Designing a Minibinder for a DUF1491 Protein

A tryptophan, set on a helix near an arginine and several nonpolar side chains, is the landmark of this site on a DUF1491 domain-containing protein from Alphaproteobacteria.

Target sequence: MSLKAKMIVDIIRWSLERQGIQVYIEHKGDSDAGAIFIKHDKGGGLYDVYHRVNDNNIGKKIQFLKTFKEENLNIFFKKQTDIDGDLWLIEVVSKGFDLHSLFLKQDL

Starting minibinder, 94 residues: SETRRERRRRIARRAGEIYAEMLIEVLGLSPRIARRLGRIAERGMRGSPRAIRRARRRLRREAERLGMNEAQIVVMDALFDYARLQAEEEAAAE

In silico complex, binder last:
Amino acid sequence: MSLKAKMIVDIIRWSLERQGIQVYIEHKGDSDAGAIFIKHDKGGGLYDVYHRVNDNNIGKKIQFLKTFKEENLNIFFKKQTDIDGDLWLIEVVSKGFDLHSLFLKQDL
Amino acid sequence: SETRRERRRRIARRAGEIYAEMLIEVLGLSPRIARRLGRIAERGMRGSPRAIRRARRRLRREAERLGMNEAQIVVMDALFDYARLQAEEEAAAE
Repeated sequence: MSLKAKMIVDIIRWSLERQGIQVYIEHKGDSDAGAIFIKHDKGGGLYDVYHRVNDNNIGKKIQFLKTFKEENLNIFFKKQTDIDGDLWLIEVVSKGFDLHSLFLKQDL
Repeated sequence: SETRRERRRRIARRAGEIYAEMLIEVLGLSPRIARRLGRIAERGMRGSPRAIRRARRRLRREAERLGMNEAQIVVMDALFDYARLQAEEEAAAE
């Protein structure tokens, strides 16, 4: 059984906002099955991007995709949203929160 | 018709299920581990506020034993609260 996409987005926003982290819904997707991208603005024009992927062993999970420069990221998401208007794009703005650590280890 | 006790157990069971799914989807835990932690949460949620506090302490100890870092533990604590609220909201909407 898998959670609805909107619920996953809500839980990420809710848990991070409780820590004082600014979270923005930059593109609203399909509430049930929309793909989810998270971009982490740490400052300095670079973004760490995470995506919910289908893992054959544990189902869908959020994991690091790639670090982008802003221009390349804007091009990437423009193409993604043109192909799939149902995706979610969440922006997390924080210098201090270790988002990599949150999603880094998933072997359990 | 459903008794008050039966309703409370059903809500707690649903909350434990939501919690396990959140642990899988957000923190990437294996389904086996996530379901075990969900049962700990369910058992606490069936009980008093004291039982809930005890379950949260057990969950934190389990997270530390599993090697979760502080970012993961912070989110795991938030997921417990969210799962509880969601199950209560689902029950209230019936």

All structures and binding changes here are computed, and none is confirmed by measurement. Each round makes replacements in the incumbent, the best binder so far, and only improvements carry forward.

1. Binder E25 forms a salt bridge with target R52, hydrogen-bonds to S2 and the L3 backbone, and touches L3 and I8. Binder L66 rests on target L108. Does E25L/L66Q improve on the incumbent? Result: No, predicted binding declines sharply. No reliable bound arrangement emerges; losing the glutamate's polar bonds is a plausible cause, though either replacement could be responsible.

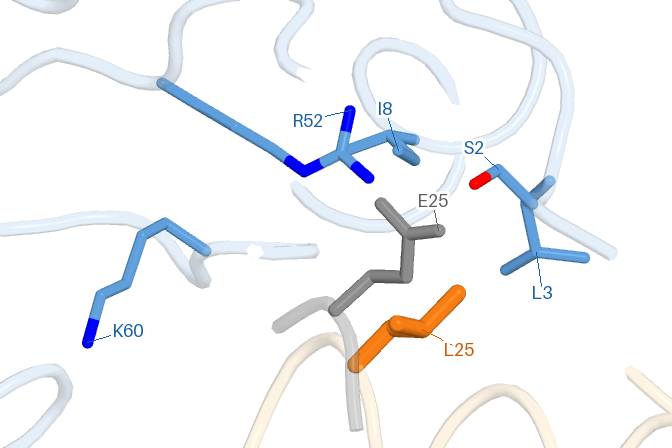
E25L beside target S2, L3, I8 and R52, with the old side chain gray, the new one orange and target residues blue. Dashes in these pictures mark polar contacts in a single prediction; some don't hold up in repeat predictions, and the text doesn't count them.

2. Binder M22 lies against target L3, M7 and I11, while binder E25 pairs with target R52. Does M22Q/E25I enhance binding? Result: No, it greatly reduces predicted binding. The binder cannot be placed with confidence, perhaps because a nonpolar contact turns polar just as a charge pair disappears.

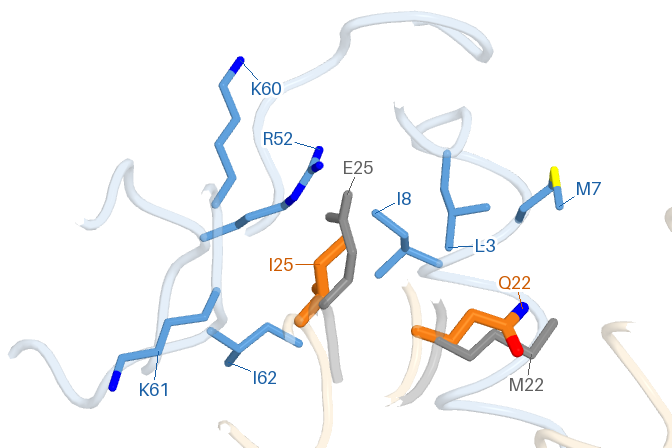
M22Q/E25I near target L3, M7, I8 and R52.

3. Binder E21 touches target M1 and L3, and binder L66 meets target L108. Is E21H/L66F likely to make the binder stickier? Result: No, predicted binding is about unchanged. Both rings keep the old partners, suggesting these positions tolerate other shapes, although binder E25 slips off target I8.

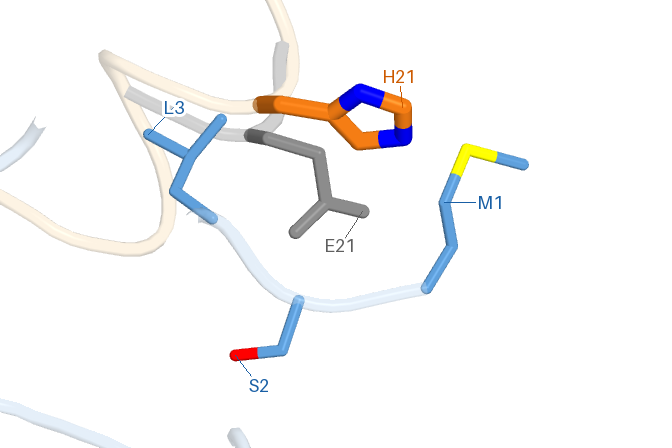
E21H near target M1, S2 and L3.

4. Neither I33 nor R56 of the binder makes a lasting target contact. Which way does I33T/R56K move binding? Result: Upward: predicted binding improves, and this becomes the incumbent. T33 reaches target L108, while K56 stays clear. Target W14 gains a hydrogen bond from the binder's A78 backbone but loses touch with binder D81. The added contacts may explain the gain, but neither replacement is tested alone.

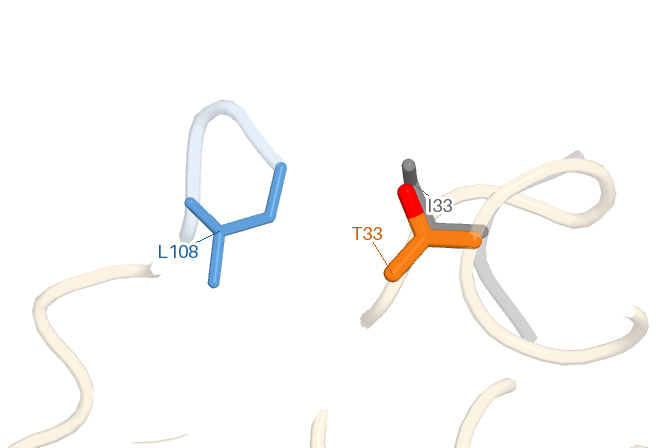
I33T beside target L108.

5. Binder E25 still pairs with target R52, and binder S30 hydrogen-bonds to the target's L108 backbone. How does E25F/S30T affect the thermodynamic favourability of binding? Result: It is predicted to go down. T30 preserves the loop's bonds and adds contact with target D107 and L108. F25 touches target M1, S2, L3, G59 and K60, but this apparently cannot repay the lost salt bridge and hydrogen bonds.

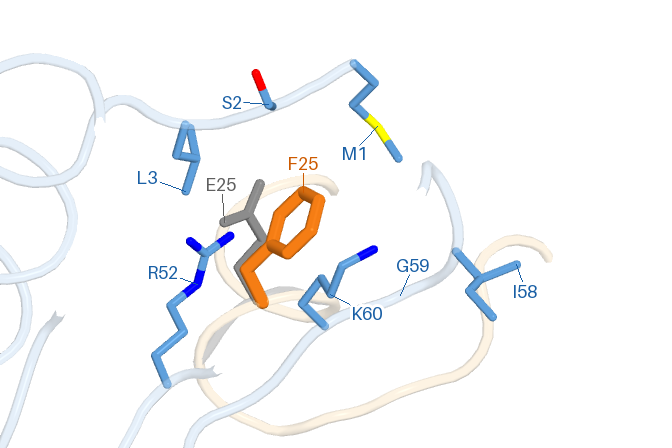
E25F among target M1, S2, L3, R52 and K60.

6. Binder N69 hydrogen-bonds to the target's S101 backbone, while binder D77 has no regular partner. Would N69T/D77E count as affinity maturation? Result: No, predicted affinity stays roughly flat. T69 keeps the bond, so a hydroxyl seems able to substitute for the amide. E77 stays free, and binder Q72 gains a bond to the target's L102 backbone without evident benefit.

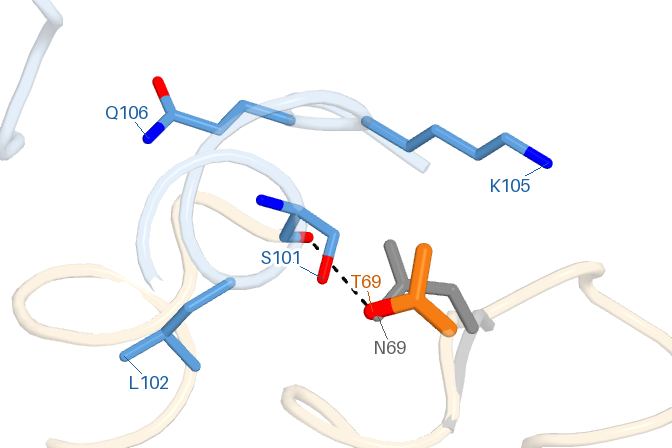
N69T near target S101 and L102.

7. Binder A78 sits against target S15 and bonds through its backbone to W14; binder D81 forms a salt bridge with target R18. Does A78M/D81N improve on the incumbent? Result: No, predicted binding declines steeply. M78 spreads over target W14, S15 and R18, neutral N81 loses the bridge, and binder E25 releases target S2 and L3. Crowding and lost charge may both contribute.

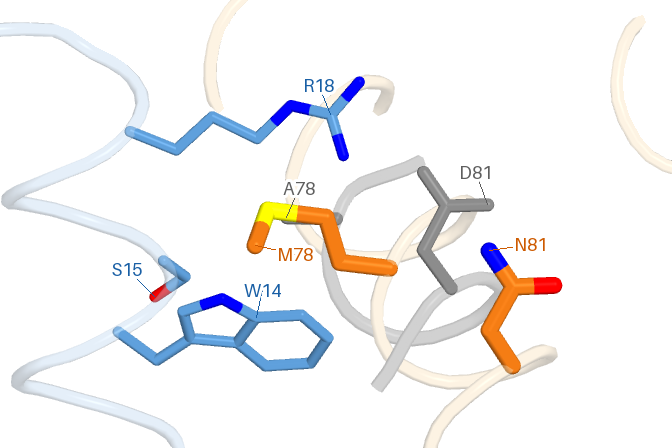
A78M/D81N against target W14, S15 and R18.

8. Binder L27 grazes target L102, and binder N69 bonds to the target's S101 backbone. Does L27Y/N69V enhance binding? Result: No, modelled binding is much reduced. Y27 only brushes target K105 and Q106, and V69 loses contact. Unlike threonine, similarly shaped valine has no hydrogen-bonding side chain, which may matter, though the tyrosine could share the blame.

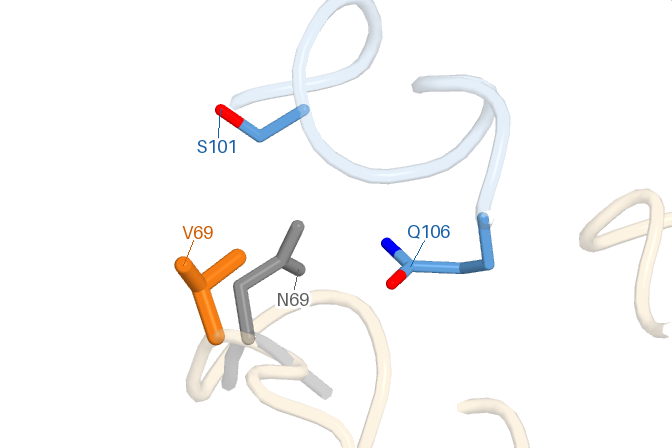
N69V near target S101 and Q106.

9. Binder V75 nestles between target S15 and L102, and binder L27 skims that same leucine. Is L27P/V75T likely to make the binder stickier? Result: No, it is predicted to be far less sticky. No dependable complex appears. Proline may distort the binder's first helix, while threonine puts a hydroxyl into a largely nonpolar contact.

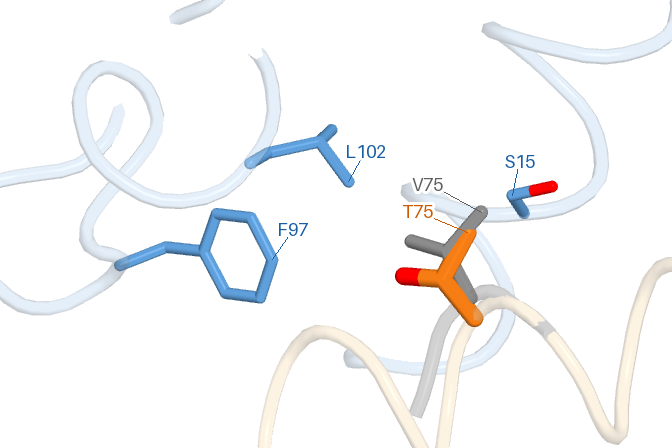
V75T laid onto the earlier design's pose, near target S15, F97 and L102.

10. Binder L79 presses on target I11, while binder R58 has no stable target contact. In which direction does R58E/L79A shift binding? Result: Upward: computed binding improves, giving a new incumbent. A79 still touches target I11, and E58 remains free. Binder V74 and Y82 gain target S15 and M7 respectively, though binder E25 loses its bond to target S2 and its packing against L3. A smaller residue may let the helices settle together, but the charge reversal could also contribute.

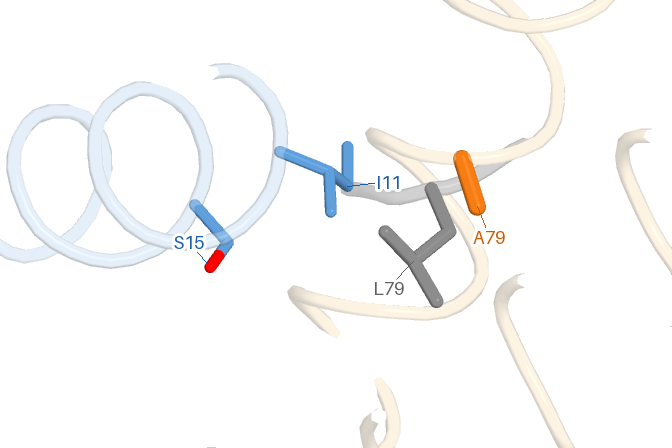
L79A beside target I11 and S15.

11. Binder M22 touches target L3 and I11; binder Y82 covers target M7, D10 and W14 and hydrogen-bonds to D10. What does M22S/Y82D do to the favourability of binding? Result: It goes far down in the prediction, with no trustworthy placement of the binder. Both replacements remove nonpolar surface, and the aspartate may also repel target D10.

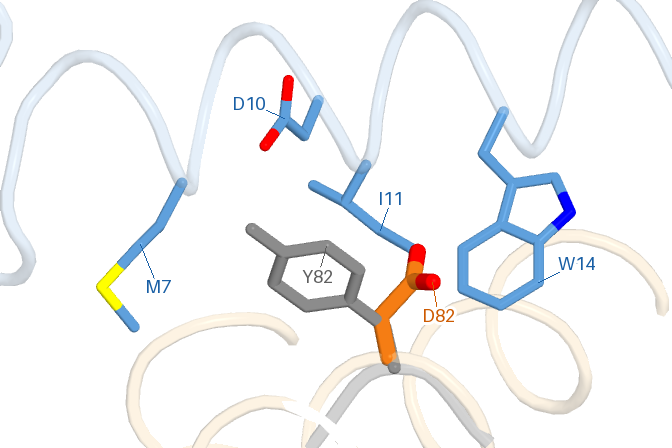
Y82D laid onto the earlier design's pose, near target M7, D10, I11 and W14.

12. The binder's own I11 makes no persistent target contact, while its M22 rests on target L3 and I11. Would I11V/M22L mature affinity? Result: Yes, predicted affinity rises, and this becomes the incumbent. L22 keeps the same partners, and V11 gains none. The contacts do not explain the gain, although leucine may fill the nonpolar patch with less flexibility to surrender than methionine.

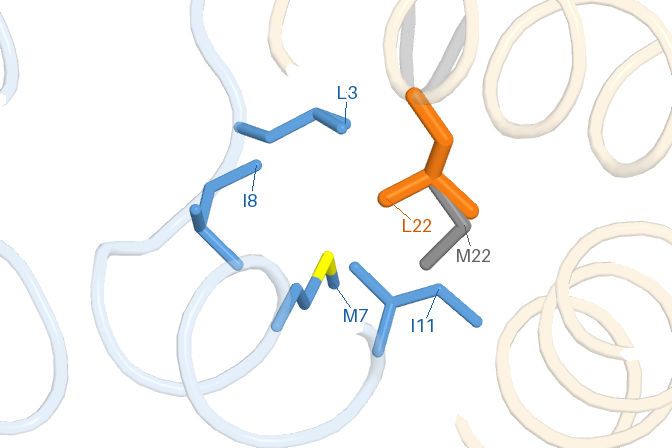
M22L among target L3, M7, I8 and I11.

13. Binder R14 just reaches target M1, and binder L85 leans on target W14. Does R14Y/L85F improve on the incumbent? Result: No, predicted binding is on a par. Y14 settles against target M1 and F85 stays on the tryptophan, so aromatic rings seem tolerated here without adding much.

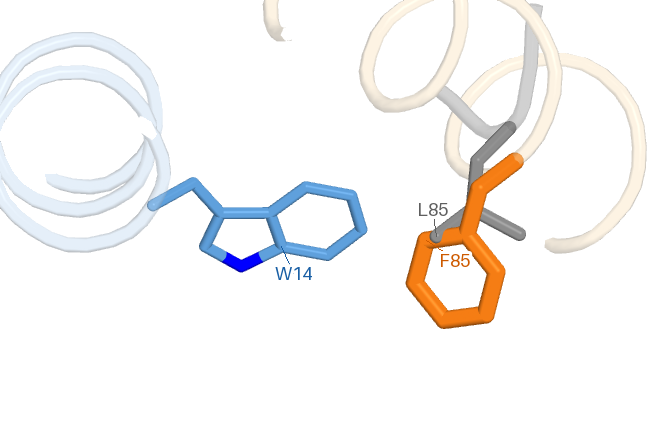
L85F beside target W14.

14. Binder L66 now only brushes target L108, and binder A71 touches target F97. Does L66E/A71V enhance binding? Result: No, it strongly reduces computed binding. E66 loses contact, while V71 meets target F97, S101 and L102. Binder V26, V74 and A78 lose target F103, S15 and W14 respectively. Valine may wedge the helices apart, or position 66 may need a nonpolar residue, consistent with rounds 1 and 3.

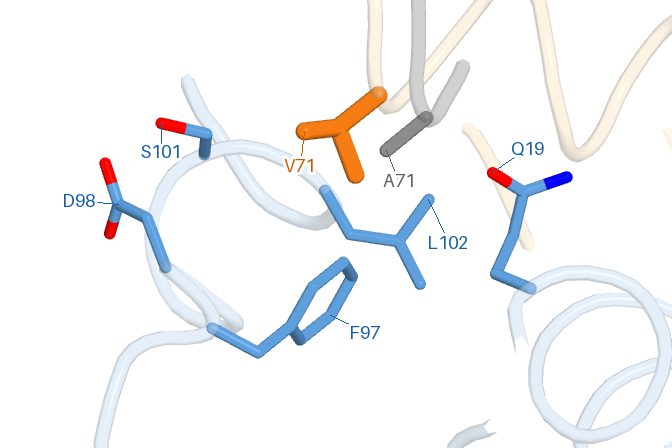
A71V near target F97, S101 and L102.

15. Binder A79 contacts target I11, and binder E90 grazes target M7. Is A79I/E90V likely to make the binder stickier? Result: No, it is expected to be less sticky. I79 retains its partner and V90 has none, while binder V26, V74 and A78 suffer the same losses as in round 14. Together with round 10, this suggests that bulk at 79 hinders close packing.

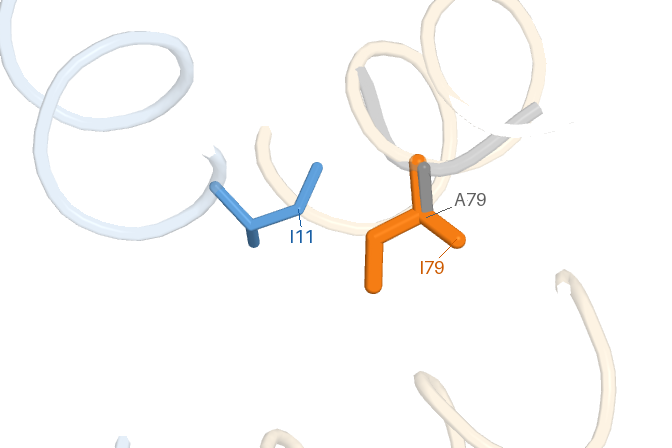
A79I beside target I11.

16. Binder E25 now pairs with target R52, touches I8 and K60, and shares a backbone hydrogen bond with I62. Binder V74 meets target S15 and Q19. Which way does E25R/V74E move binding? Result: Downward: predicted binding deteriorates greatly. R25 keeps target I8 and bonds to the I58 backbone but loses the salt bridge; E74 retains only target Q19. Repulsion from target R52 and poorer packing are both plausible causes.

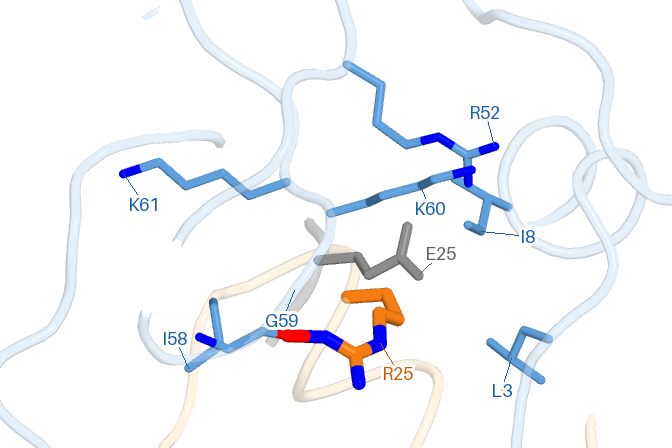
E25R near target I8, R52, I58 and K60.

17. Binder A78 tucks against target W14, S15 and R18, while binder R14 skims target M1. How does R14K/A78H affect the favourability of binding? Result: It is predicted to drop sharply. K14 makes no lasting contact, H78 and binder L85 both lose target W14, and binder D81 loses its bridge to target R18. As with methionine, position 78 seems too cramped for a large side chain.

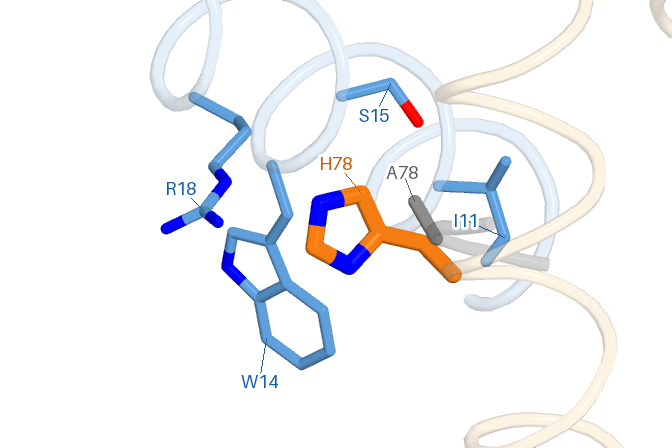
A78H against target W14, S15 and R18.

18. Binder L27 lightly touches target L102, L104 and K105, and binder T33 hydrogen-bonds to the target's L108 backbone. Would L27F/T33R mature affinity? Result: No, it erodes predicted affinity. F27 stays marginal, and R33 keeps the bond while adding packing. Binder I24 and P31 gain target I58, but binder V74 and A78 lose target S15 and W14 respectively, suggesting a less favourable seating.

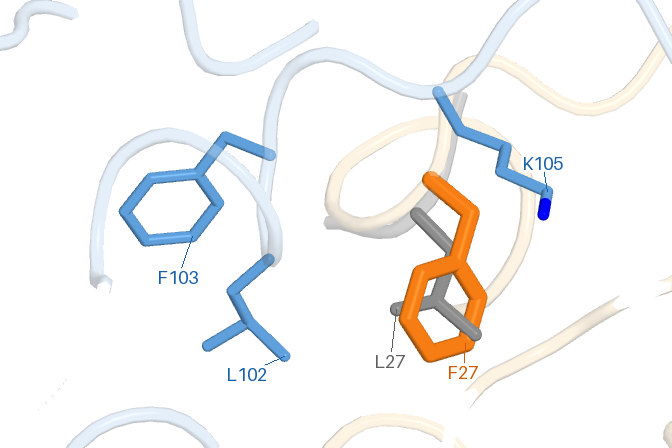
L27F near target L102, F103 and K105.

19. Binder V74 spans target S15 and Q19, while binder E89 has no consistent partner. Does V74A/E89A improve on the incumbent? Result: No, predicted binding declines. A74 reaches only target Q19, A89 stays free, and binder V26 loses target F103. Alanine is probably too small to fill the valine's space.

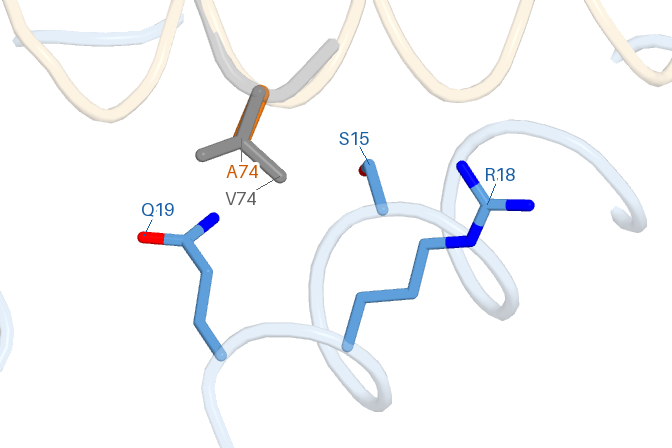
V74A near target S15, R18 and Q19.

The best design is the incumbent from round 12. It carries I11V/M22L/I33T/R56K/R58E/L79A, has a confidently modelled interface, and is predicted to bind far better than the start.

Final sequence: SETRRERRRRVARRAGEIYAELLIEVLGLSPRTARRLGRIAERGMRGSPRAIRRAKRELRREAERLGMNEAQIVVMDAAFDYARLQAEEEAAAE

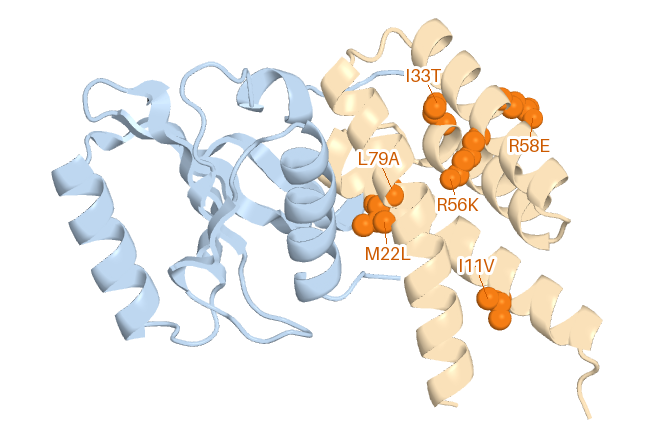
The final complex, with the target pale blue, the binder pale orange and side chains that differ from the start as orange spheres.

What does this target want? Because replacements come in pairs, preferences at single positions remain inferences. The predictions favor a close fit between the binder's fourth helix and the target helix bearing W14: alanines at binder 78 and 79, valines at 74 and 75, and probably a small residue at 71. Binder Y82 and a leucine or phenylalanine at 85 cover the tryptophan, while a nonpolar residue such as leucine at 22 meets target L3 and I11.

Around this core, the predictions favor acidic residues at binder 25 and 81, facing target R52 and R18. They also favor compact hydrogen-bonding residues at binder 30 and 33 for target L108, and at 69 for target S101. They disfavor removing either acid, adding bulk at 78 or 79, replacing L27 with proline or an aromatic ring, and placing polar or charged side chains at 22, 66, 74 or 75.